# Nanobody variants against a Loktanella response regulatory domain-containing protein

Target, a response regulatory domain-containing protein from unclassified Loktanella: MGHAGRNTRALIVEPDADLGRLWARHLEHLDIDVVLTATAPAAVTALEAGGFDVIVINLEQDNGSALAVADVASLRHPRANVVFVTSGRFFSDGSIFAFSGNARMMVQSTTPPDDLAQIVRHYGSGVSPADAVPQSPAKD

Starting nanobody (VHH) binder, numbered sequentially along the chain: QVQLQESGGGLVQAGGSLRLSCAVSGITFSEAHLYWYRQAPGKQRELVAIISPEGSPTYADSAKGRFTISRDNTKNTVYLQMDNLKPEDTAVYYCNALSENVLYWGQGTQVTVSS

This is the structural model for those sequences.
């Protein structure tokens, strides 16, 4: 655990409110404080206020808005790790990792919520951004 | 049909200044976050500055103290004032708007800073 005396704080960007709440509840069970946002503008506003250790971004927004959020995350939270969630083959050439230095992992949206919660806890606990080596995204 | 048109780029000597402008149409400009990105040859695109709908700016470290982002909601225009320019600032500068969960891109304007 990288921060004694306070909970890990996570930002979730997930347009599906039911899925976002499901993820949030599993993270909260692990004593992670969660801010849940459904849109890129709301996420950017939250990032401007600060205070996140890990940022979870659904790439379902294939119009570039998820990358805009990741860029703000890199600027405002350079030590926070970014975990992308996908249901498809967004950036299958690995460009997402070159685009965001904070990107650590890409997971499928069908990932069991308990597994996602452990991944988020791991990356919210102070895992170094030096592990952000660009990789090809996993295929469905 | 959303359009972003950058202008104000050009050639300038080191230490000089340029003001970039980006006229935006086809979105509710007053509710958008506006961005300036730049891309130098052989490098990945870099976020330079963002300004919130309320007018609050955030800058990359490379831009702090030298660049100022601003917006004029009456003209639907976002600006980047670039002072004390360095050869390292040479890049294509792109205007972007984040509106309604879509990130819109401009065509870019070349800024070249000679030593």
């Amino acid at each position: 655990m990288g921060h004694a005396g306070r909970n890990t704080r996570a930002l979730i960007v997930e347009p599906d409110a039911d899925l976002g709440r499901l993820w949030a509840r599993h993270l909260e069970h692990l004593d992670i404080d969660v801010v849940l946002t459904a849109t890129a503008p709301a996420a950017v506003t939250a990032l401007e206020a600060g205070g996140f250790d890990v940022i979870v971004i659904n790439l379902e927004q294939d119009n570039g808005s998820a990358l805009a959020v990741a860029d703000v995350a890199s600027l405002r939270h350079p030590r926070a790790n970014v975990v992308f969630v996908t249901s498809g083959r967004f950036f299958s050439d690995g460009s997402i990792f070159a685009f965001s230095g904070n990107a650590r992992m890409m997971v499928q949206s069908t990932t069991p919520p308990d597994d996602l919660a452990q991944i988020v806890r791991h990356y919210g606990s102070g895992v170094s951004p030096a592990d952000a080596v660009p990789q090809s995204p996993a295929k469905d | 049909q959303v359009q972003l048109q950058e202008s104000g780029g050009g050639l300038v000597q080191a230490g000089g200044s340029l003001r970039l402008s980006c006229a935006v149409s086809g979105i509710t400009f007053s509710e958008a976050h506006l961005y300036w990105y730049r891309q130098a040859p052989g490098k990945q695109r870099e976020l330079v500055a963002i300004i919130s709908p309320e007018g609050s700016p955030t800058y990359a470290d490379s831009a702090k103290g030298r660049f100022t982002i601003s917006r004029d909601n009456t003209k639907n225009t976002v600006y980047l004032q670039m002072d004390n320019l360095k050869p390292e600032d040479t890049a294509v500068y792109y205007c972007n708007a984040l509106s309604e969960n879509v990130l819109y891109w401009g065509q870019g304007t070349q800024v070249t800073v000679s030593s």

All structures and outcomes here were computed, and no affinity was measured.

## 1. Thr58 to Asp and Val102 to Thr

The binder's Thr58, in CDR2, lay against target Leu75 and Arg76, while Val102, in CDR3, grazed target Asn63 and Ser65. Against the starting design, the variant was predicted to bind tighter, and it became the running best.

Asp58 kept its packing and formed a salt bridge with Arg76. Thr102 settled against Asn63, as did binder Leu103 through a backbone hydrogen bond. Either the charge pairing or the closer fit to the target loop could have helped.

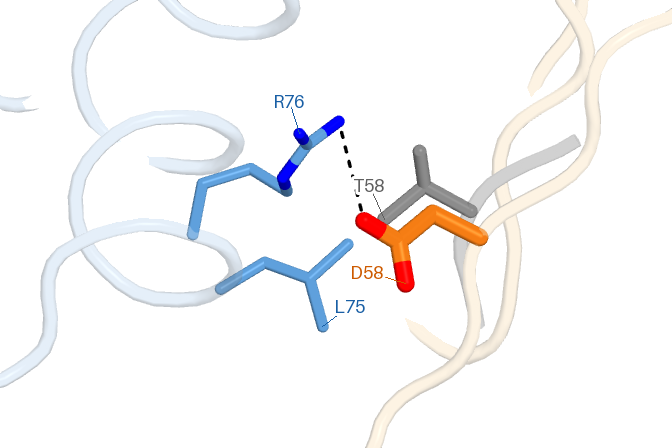
Thr58 to Asp beside target Leu75 and Arg76, with the old side chain gray, the new one orange and target residues blue. Throughout, dashed lines are the polar contacts of just the one model drawn; the discussion ignores those that don't recur across predictions.

## 2. Ser52 to Asp and Tyr59 to Arg

In the binder's CDR2, Ser52 brushed target Glu48 and Tyr59 brushed target Leu75. Introduced together, these mutations were a predicted setback for binding.

Arg59 stayed peripheral, but Asp52 put a negative charge near Glu48, making repulsion a plausible cause. Binder His33 also lost a hydrogen bond to Glu48, and Asp58 its packing against target Arg76.

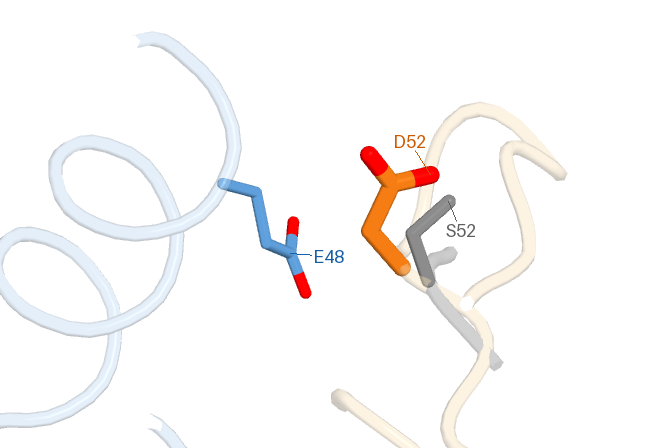
Ser52 to Asp beside target Glu48.

## 3. Tyr35 to Ile and Asn101 to Val

Binder Tyr35, in CDR1, rested on target Ala68 and Val72. Asn101, in CDR3, touched target Thr39 and hydrogen-bonded to the Ala40 backbone and, through its own backbone, to Ser65. The computed verdict was improved binding, and both mutations entered the running best.

Neither new residue held a steady contact. Binder Leu103 traded its backbone hydrogen bond to target Asn63 for one to Ser65, Thr102 eased off Asn63, and framework Leu47 left target Leu75. These changes did not explain the gain.

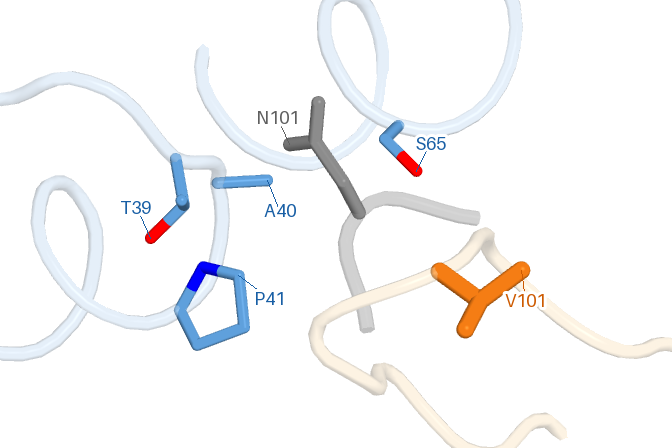
Asn101 to Val with target Thr39, Ala40, Pro41 and Ser65.

## 4. Asp58 to Tyr and Leu103 to Tyr

Binder Asp58 touched target Leu75 and paired with Arg76, though it also sat near the like-charged Glu48. Leu103, in CDR3, covered target Gly64 and Ala68, with its backbone bonded to Ser65. Judged against the running best, the modelled effect was a large reduction in binding.

Both tyrosines still lay against the target, but the salt bridge and the Ser65 hydrogen bond were gone. A ring at 103 may have been too bulky to let the backbone sit properly.

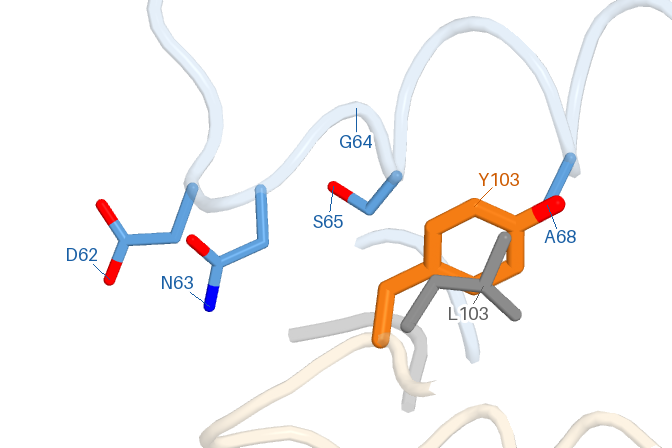
Leu103 to Tyr with target Asn63, Gly64, Ser65 and Ala68.

## 5. Ile50 to Thr and Leu98 to Lys

Binder Ile50, in CDR2, skimmed target Val44, Val72 and Leu75. Leu98, in CDR3, nestled among target Ala40, Pro41, Val44 and Ser65. Following these mutations, the binder was expected to bind far less tightly.

The variant could not be placed reliably on the target. Lysine probably paid a cost for bringing charge into a mostly nonpolar patch, and threonine offered less hydrophobic surface than isoleucine.

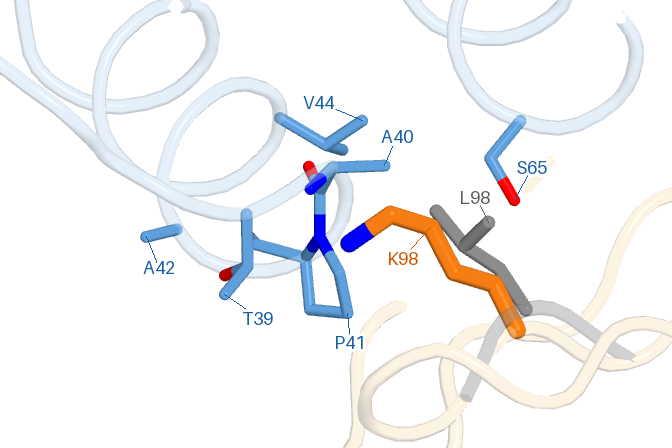
Leu98 to Lys, laid onto the earlier design's pose, with target Ala40, Pro41, Val44 and Ser65.

## 6. Tyr59 to Asn and Leu98 to Glu

Binder Tyr59 only just reached target Leu75, whereas Leu98 sat on target Ala40, Pro41, Val44 and Ser65. The predicted result was a large loss of binding relative to the running best.

Again no dependable binding arrangement emerged. Both charges had now fared badly at 98, suggesting that the patch needed a nonpolar partner, although neither had been tested alone.

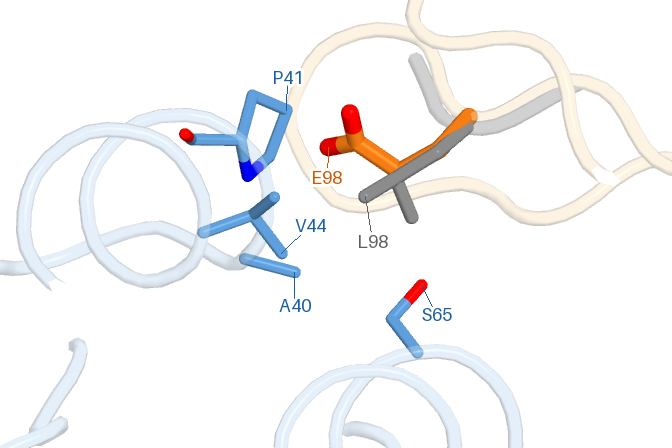
Leu98 to Glu, laid onto the earlier design's pose, with target Ala40, Pro41, Val44 and Ser65.

## 7. Glu100 to Leu and Leu103 to Gln

In the binder's CDR3, Glu100 leaned on target Thr39, and Leu103 lay over target Gly64 and Ala68. Compared with the running best, the variant was predicted to bind much more weakly.

Leu100 made only glancing contact with target Thr39 and Pro41. Gln103 kept the backbone bond to target Ser65 and hydrogen-bonded to the Asn63 and Gly64 backbone, but left Ala68. Binder Leu98 also slipped off Ser65. The new polar bonds apparently did not repay the lost packing.

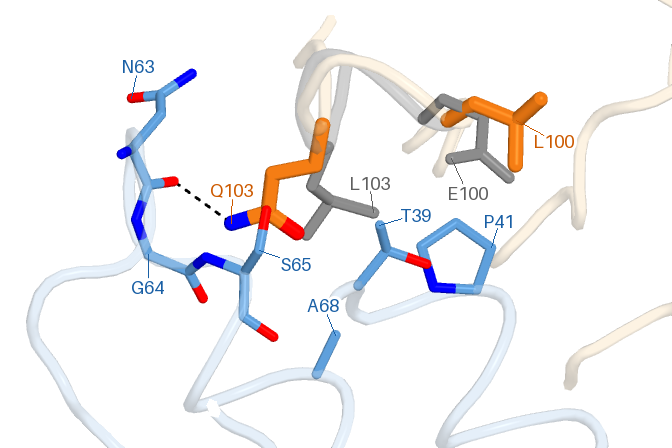
Leu103 to Gln and Glu100 to Leu with target Thr39, Pro41, Asn63, Gly64, Ser65 and Ala68.

## 8. Tyr59 to Pro and Leu103 to Trp

Binder Tyr59 was at the fringe of target Leu75, and Leu103 met target Gly64, Ser65 and Ala68. In this binder, the pair was a major setback for predicted binding.

Pro59 remained marginal. Trp103 kept those neighbors and reached target Leu67, yet lost the backbone hydrogen bond to Ser65. As with tyrosine, the ring may have crowded the site, though proline could also have strained the binder's backbone.

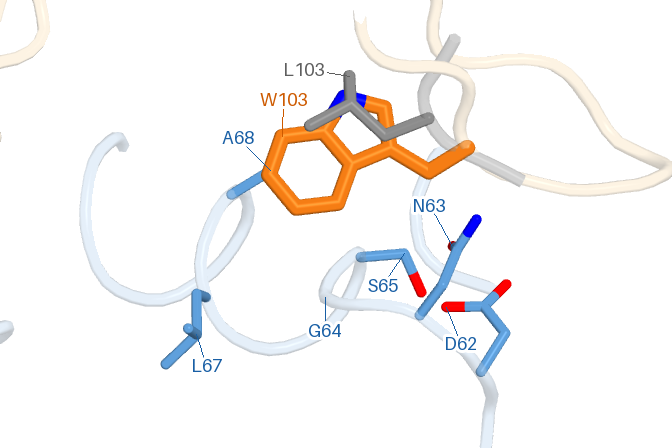
Leu103 to Trp with target Gly64, Ser65, Leu67 and Ala68.

## 9. Ser52 to Thr and Leu98 to Ile

Binder Ser52 lightly touched target Glu48, and Leu98 fitted against target Ala40, Pro41, Val44 and Ser65. The computed verdict was reduced binding.

Thr52 grazed Glu48 and target Arg76, while Ile98 exchanged Ser65 for target Ala68. Binder Ser99 gained a backbone hydrogen bond to Ser65, but Leu103 lost its own, along with its contact with target Gly64. Isoleucine branches closer to the backbone than leucine, which may have shifted CDR3.

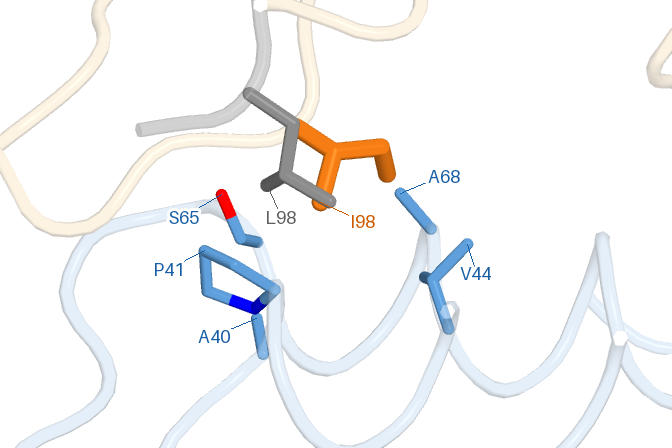
Leu98 to Ile with target Ala40, Pro41, Val44, Ser65 and Ala68.

## 10. Asp58 to Thr and Thr102 to Ile

Binder Asp58 lay by target Leu75 and Glu48 and was salt-bridged to Arg76, while Thr102 skirted target Asp62 and Ser65. Judged against the running best, the modelled effect on binding was a steep reduction.

Thr58 kept the packing, with a hydrogen bond to Arg76 in place of the salt bridge. Ile102 pressed on target Asn63 and binder Leu47 regained Leu75, but binder Leu103 lost its bond to Ser65. Isoleucine may have suited this polar target loop poorly.

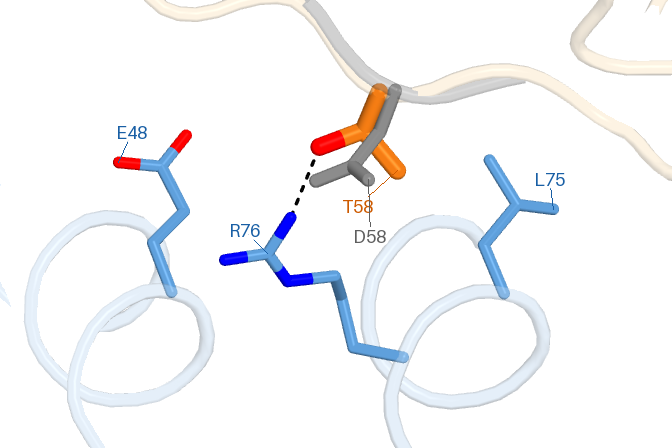
Asp58 to Thr with target Glu48, Leu75 and Arg76.

## 11. Ser99 to Ile and Val101 to Asn

In the binder's CDR3, Ser99 brushed target Pro41, and Val101 had no lasting contact. With these mutations, the binder was expected to bind about as tightly as the running best, which stayed in place.

Ile99 still only brushed Pro41, while Asn101 hydrogen-bonded to target Gln61, Asn63 and Ser65. Among other shifts, binder His33 lost its bond to target Glu48 and Leu103 its bond to Ser65. The gains and losses seemed to cancel.

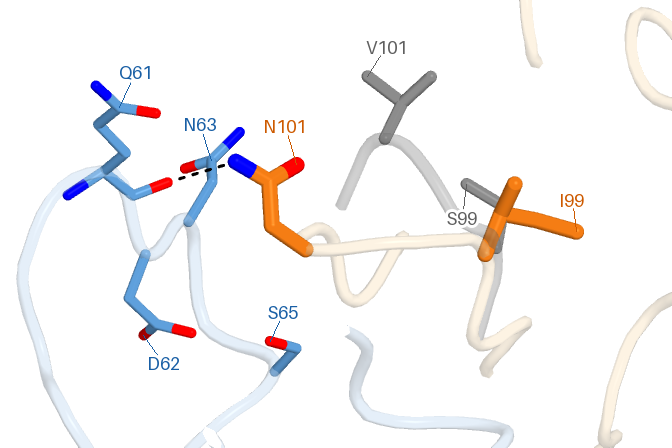
Val101 to Asn and Ser99 to Ile, with the old binder laid onto the new pose, beside target Gln61, Asp62, Asn63 and Ser65.

## 12. Ser52 to Thr and Leu103 to Tyr

Binder Ser52 was just within reach of target Glu48, and Leu103 rested on target Gly64 and Ala68 with a backbone bond to Ser65. Predicted binding showed a heavy loss relative to the running best.

Thr52 packed against Glu48, and binder Leu47 against target Leu75. Tyr103 touched Gly64 and Ser65 but gave up both Ala68 and the hydrogen bond. Every variant with a ring at 103 had lost that bond, pointing to a poor fit for aromatics.

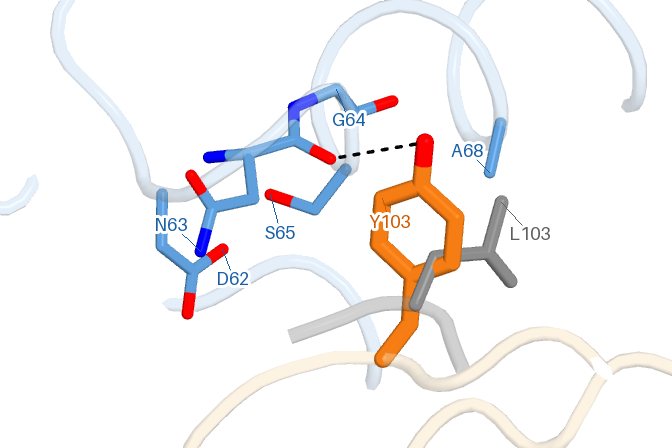
Leu103 to Tyr with target Asn63, Gly64, Ser65 and Ala68.

## 13. Asp58 to Thr and Ser99 to Val

Binder Asp58 touched target Leu75 and sat between the attraction of Arg76 and the like charge of Glu48. Ser99 grazed target Pro41. Set against the running best, the variant was predicted to bind tighter, and both mutations were carried forward.

Thr58 and Val99 touched the target only lightly, but binder Glu100 and Val101 gained backbone-to-backbone hydrogen bonds with target Ala40 and Asn63, respectively. Binder His33 moved from Glu48 to Pro41, Leu98 left target Val44, and framework Gln44 left target Ala98.

Valine restricts backbone motion and may have helped organize CDR3. The salt bridge was evidently dispensable, which cast suspicion on Ile102 in variant 10.

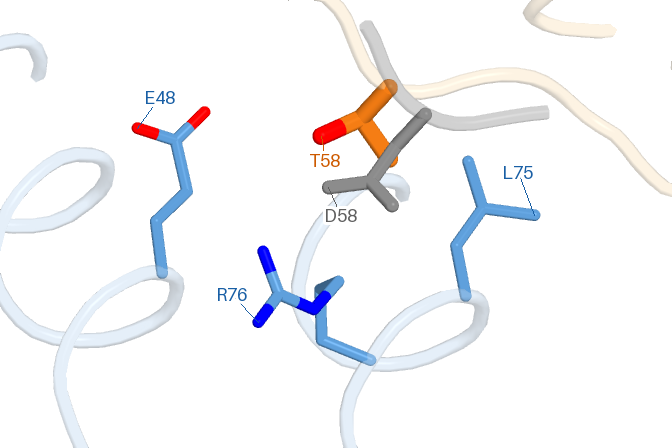
Asp58 to Thr with target Glu48, Leu75 and Arg76.

## 14. Leu98 to His and Thr102 to Arg

Binder Leu98 now sat among target Ala40, Pro41, Ser65 and Ala68, and Thr102 lay against target Asn63. These mutations were a severe setback for predicted binding.

The modelled complex was too uncertain to read contacts from. Histidine's polar ring probably matched leucine's site poorly, and the long arginine may have added to the problem.

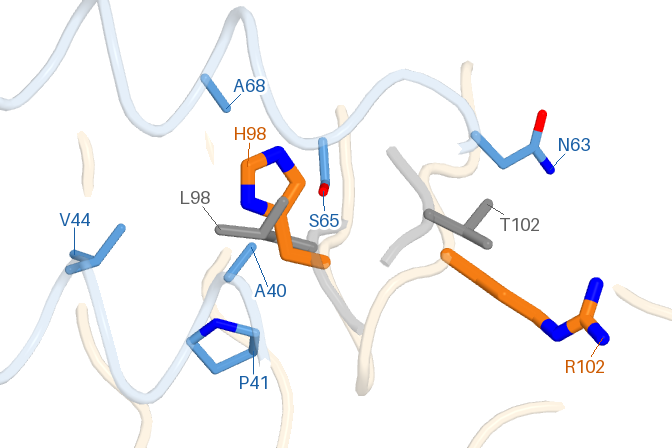
Leu98 to His and Thr102 to Arg, laid onto the earlier design's pose, with target Ala40, Pro41, Asn63, Ser65 and Ala68.

## 15. Thr58 to Trp and Val99 to Tyr

Binder Thr58 skimmed target Glu48, Leu75 and Arg76, and Val99 skimmed target Pro41. The computed verdict was greatly reduced binding.

No trustworthy placement was found. Either large ring might have obstructed the approach or altered a loop, so light contact did not necessarily mean spare room.

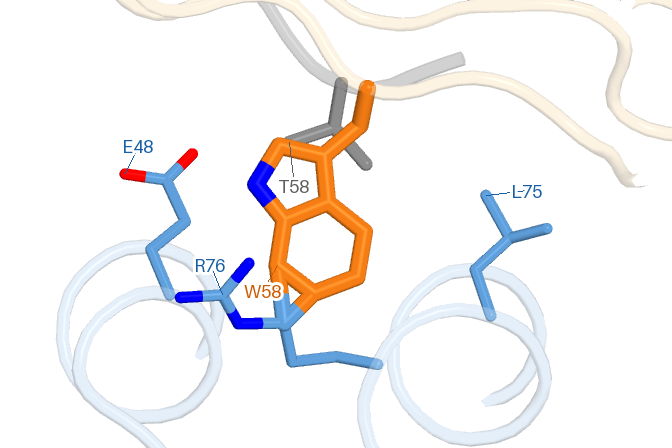
Thr58 to Trp with target Glu48, Leu75 and Arg76.

## 16. Val99 to Ile and Leu103 to Gln

Binder Val99 bordered target Pro41. Leu103 covered target Gly64 and Ala68 and shared a backbone hydrogen bond with Asn63. Judged against the running best, the modelled effect was a reduction in binding.

Ile99 stayed peripheral, and Gln103 again bonded to the Asn63 and Gly64 backbone while leaving Ala68. The binder gained contacts with target Glu48 and Leu75, but Leu98 left target Ser65 and Glu100 lost its bond to target Ala40. As in variant 7, glutamine seemed a poor substitute for leucine's nonpolar surface.

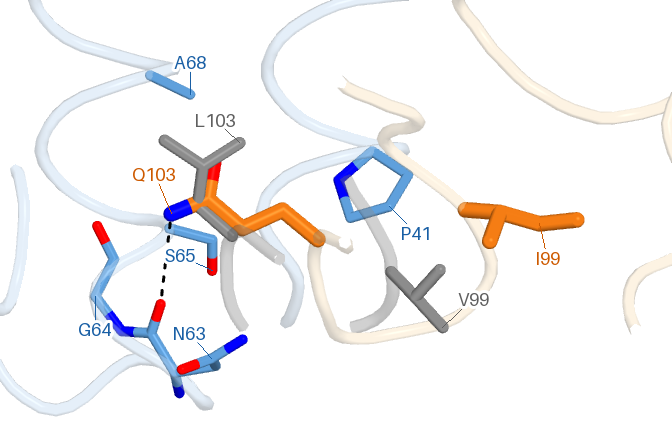
Leu103 to Gln and Val99 to Ile with target Pro41, Asn63, Gly64, Ser65 and Ala68.

## 17. Ile35 to Val and Leu98 to Phe

Binder Ile35 just reached target Ala68, while Leu98 fitted against target Ala40, Pro41, Ser65 and Ala68. Following these mutations, the binder was expected to bind far less tightly than the running best.

Its position on the target was unresolved. Phenylalanine is hydrophobic, so size and shape probably mattered at 98 as well, although the shorter Val35 could have contributed.

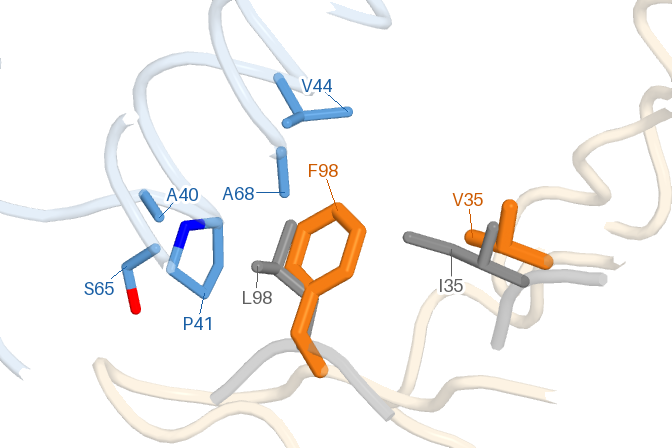
Leu98 to Phe and Ile35 to Val with target Ala40, Pro41, Val44, Ser65 and Ala68.

## The resulting design

Variant 13 was the overall best, with a confidently modelled interface and far better predicted binding than the start. It carried Tyr35 to Ile, Ser99 to Val, Asn101 to Val and Val102 to Thr, with position 58 back at threonine.

Final sequence: QVQLQESGGGLVQAGGSLRLSCAVSGITFSEAHLIWYRQAPGKQRELVAIISPEGSPTYADSAKGRFTISRDNTKNTVYLQMDNLKPEDTAVYYCNALVEVTLYWGQGTQVTVSS

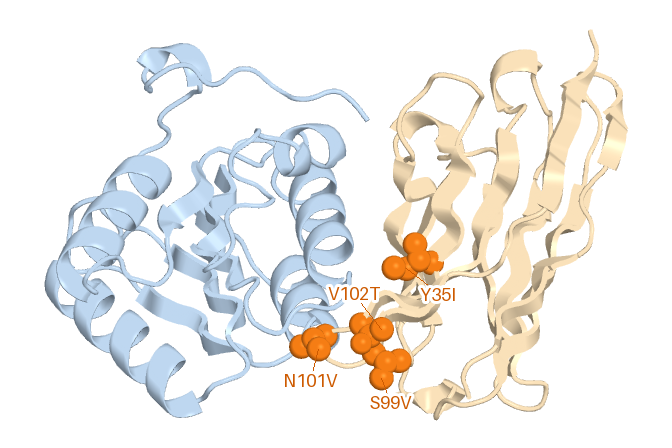
The whole final complex, with the target pale blue, the binder pale orange and side chains that differ from the start as orange spheres.

## What the predictions favor

The predictions favored a CDR3 held by two leucines: binder Leu98 against target Ala40, Pro41, Ser65 and Ala68, and Leu103 over target Gly64 and Ala68. Between them, the backbone of binder residues 100, 101 and 103 hydrogen-bonded to target Ala40, Asn63 and Ser65. Compact side chains accompanied this arrangement, with valine at 99 and 101 and threonine at 102.

Outside CDR3, binder Tyr37 hydrogen-bonded to target Asp71, Leu47 lay against that same aspartate, Ile50 met target Val72, and His33 met target Pro41. Binder position 58 accepted threonine or aspartate and did not need a salt bridge.

The predictions disfavored charges, rings and even isoleucine at binder position 98, and rings or glutamine at 103. Aromatics at 58 or 99, larger residues at 102 and an acid at 52, beside target Glu48, also appeared only in variants with weaker predicted binding. Because the mutations came in pairs, these preferences were inferences, firmest at 98 and 103, where every replacement accompanied a loss.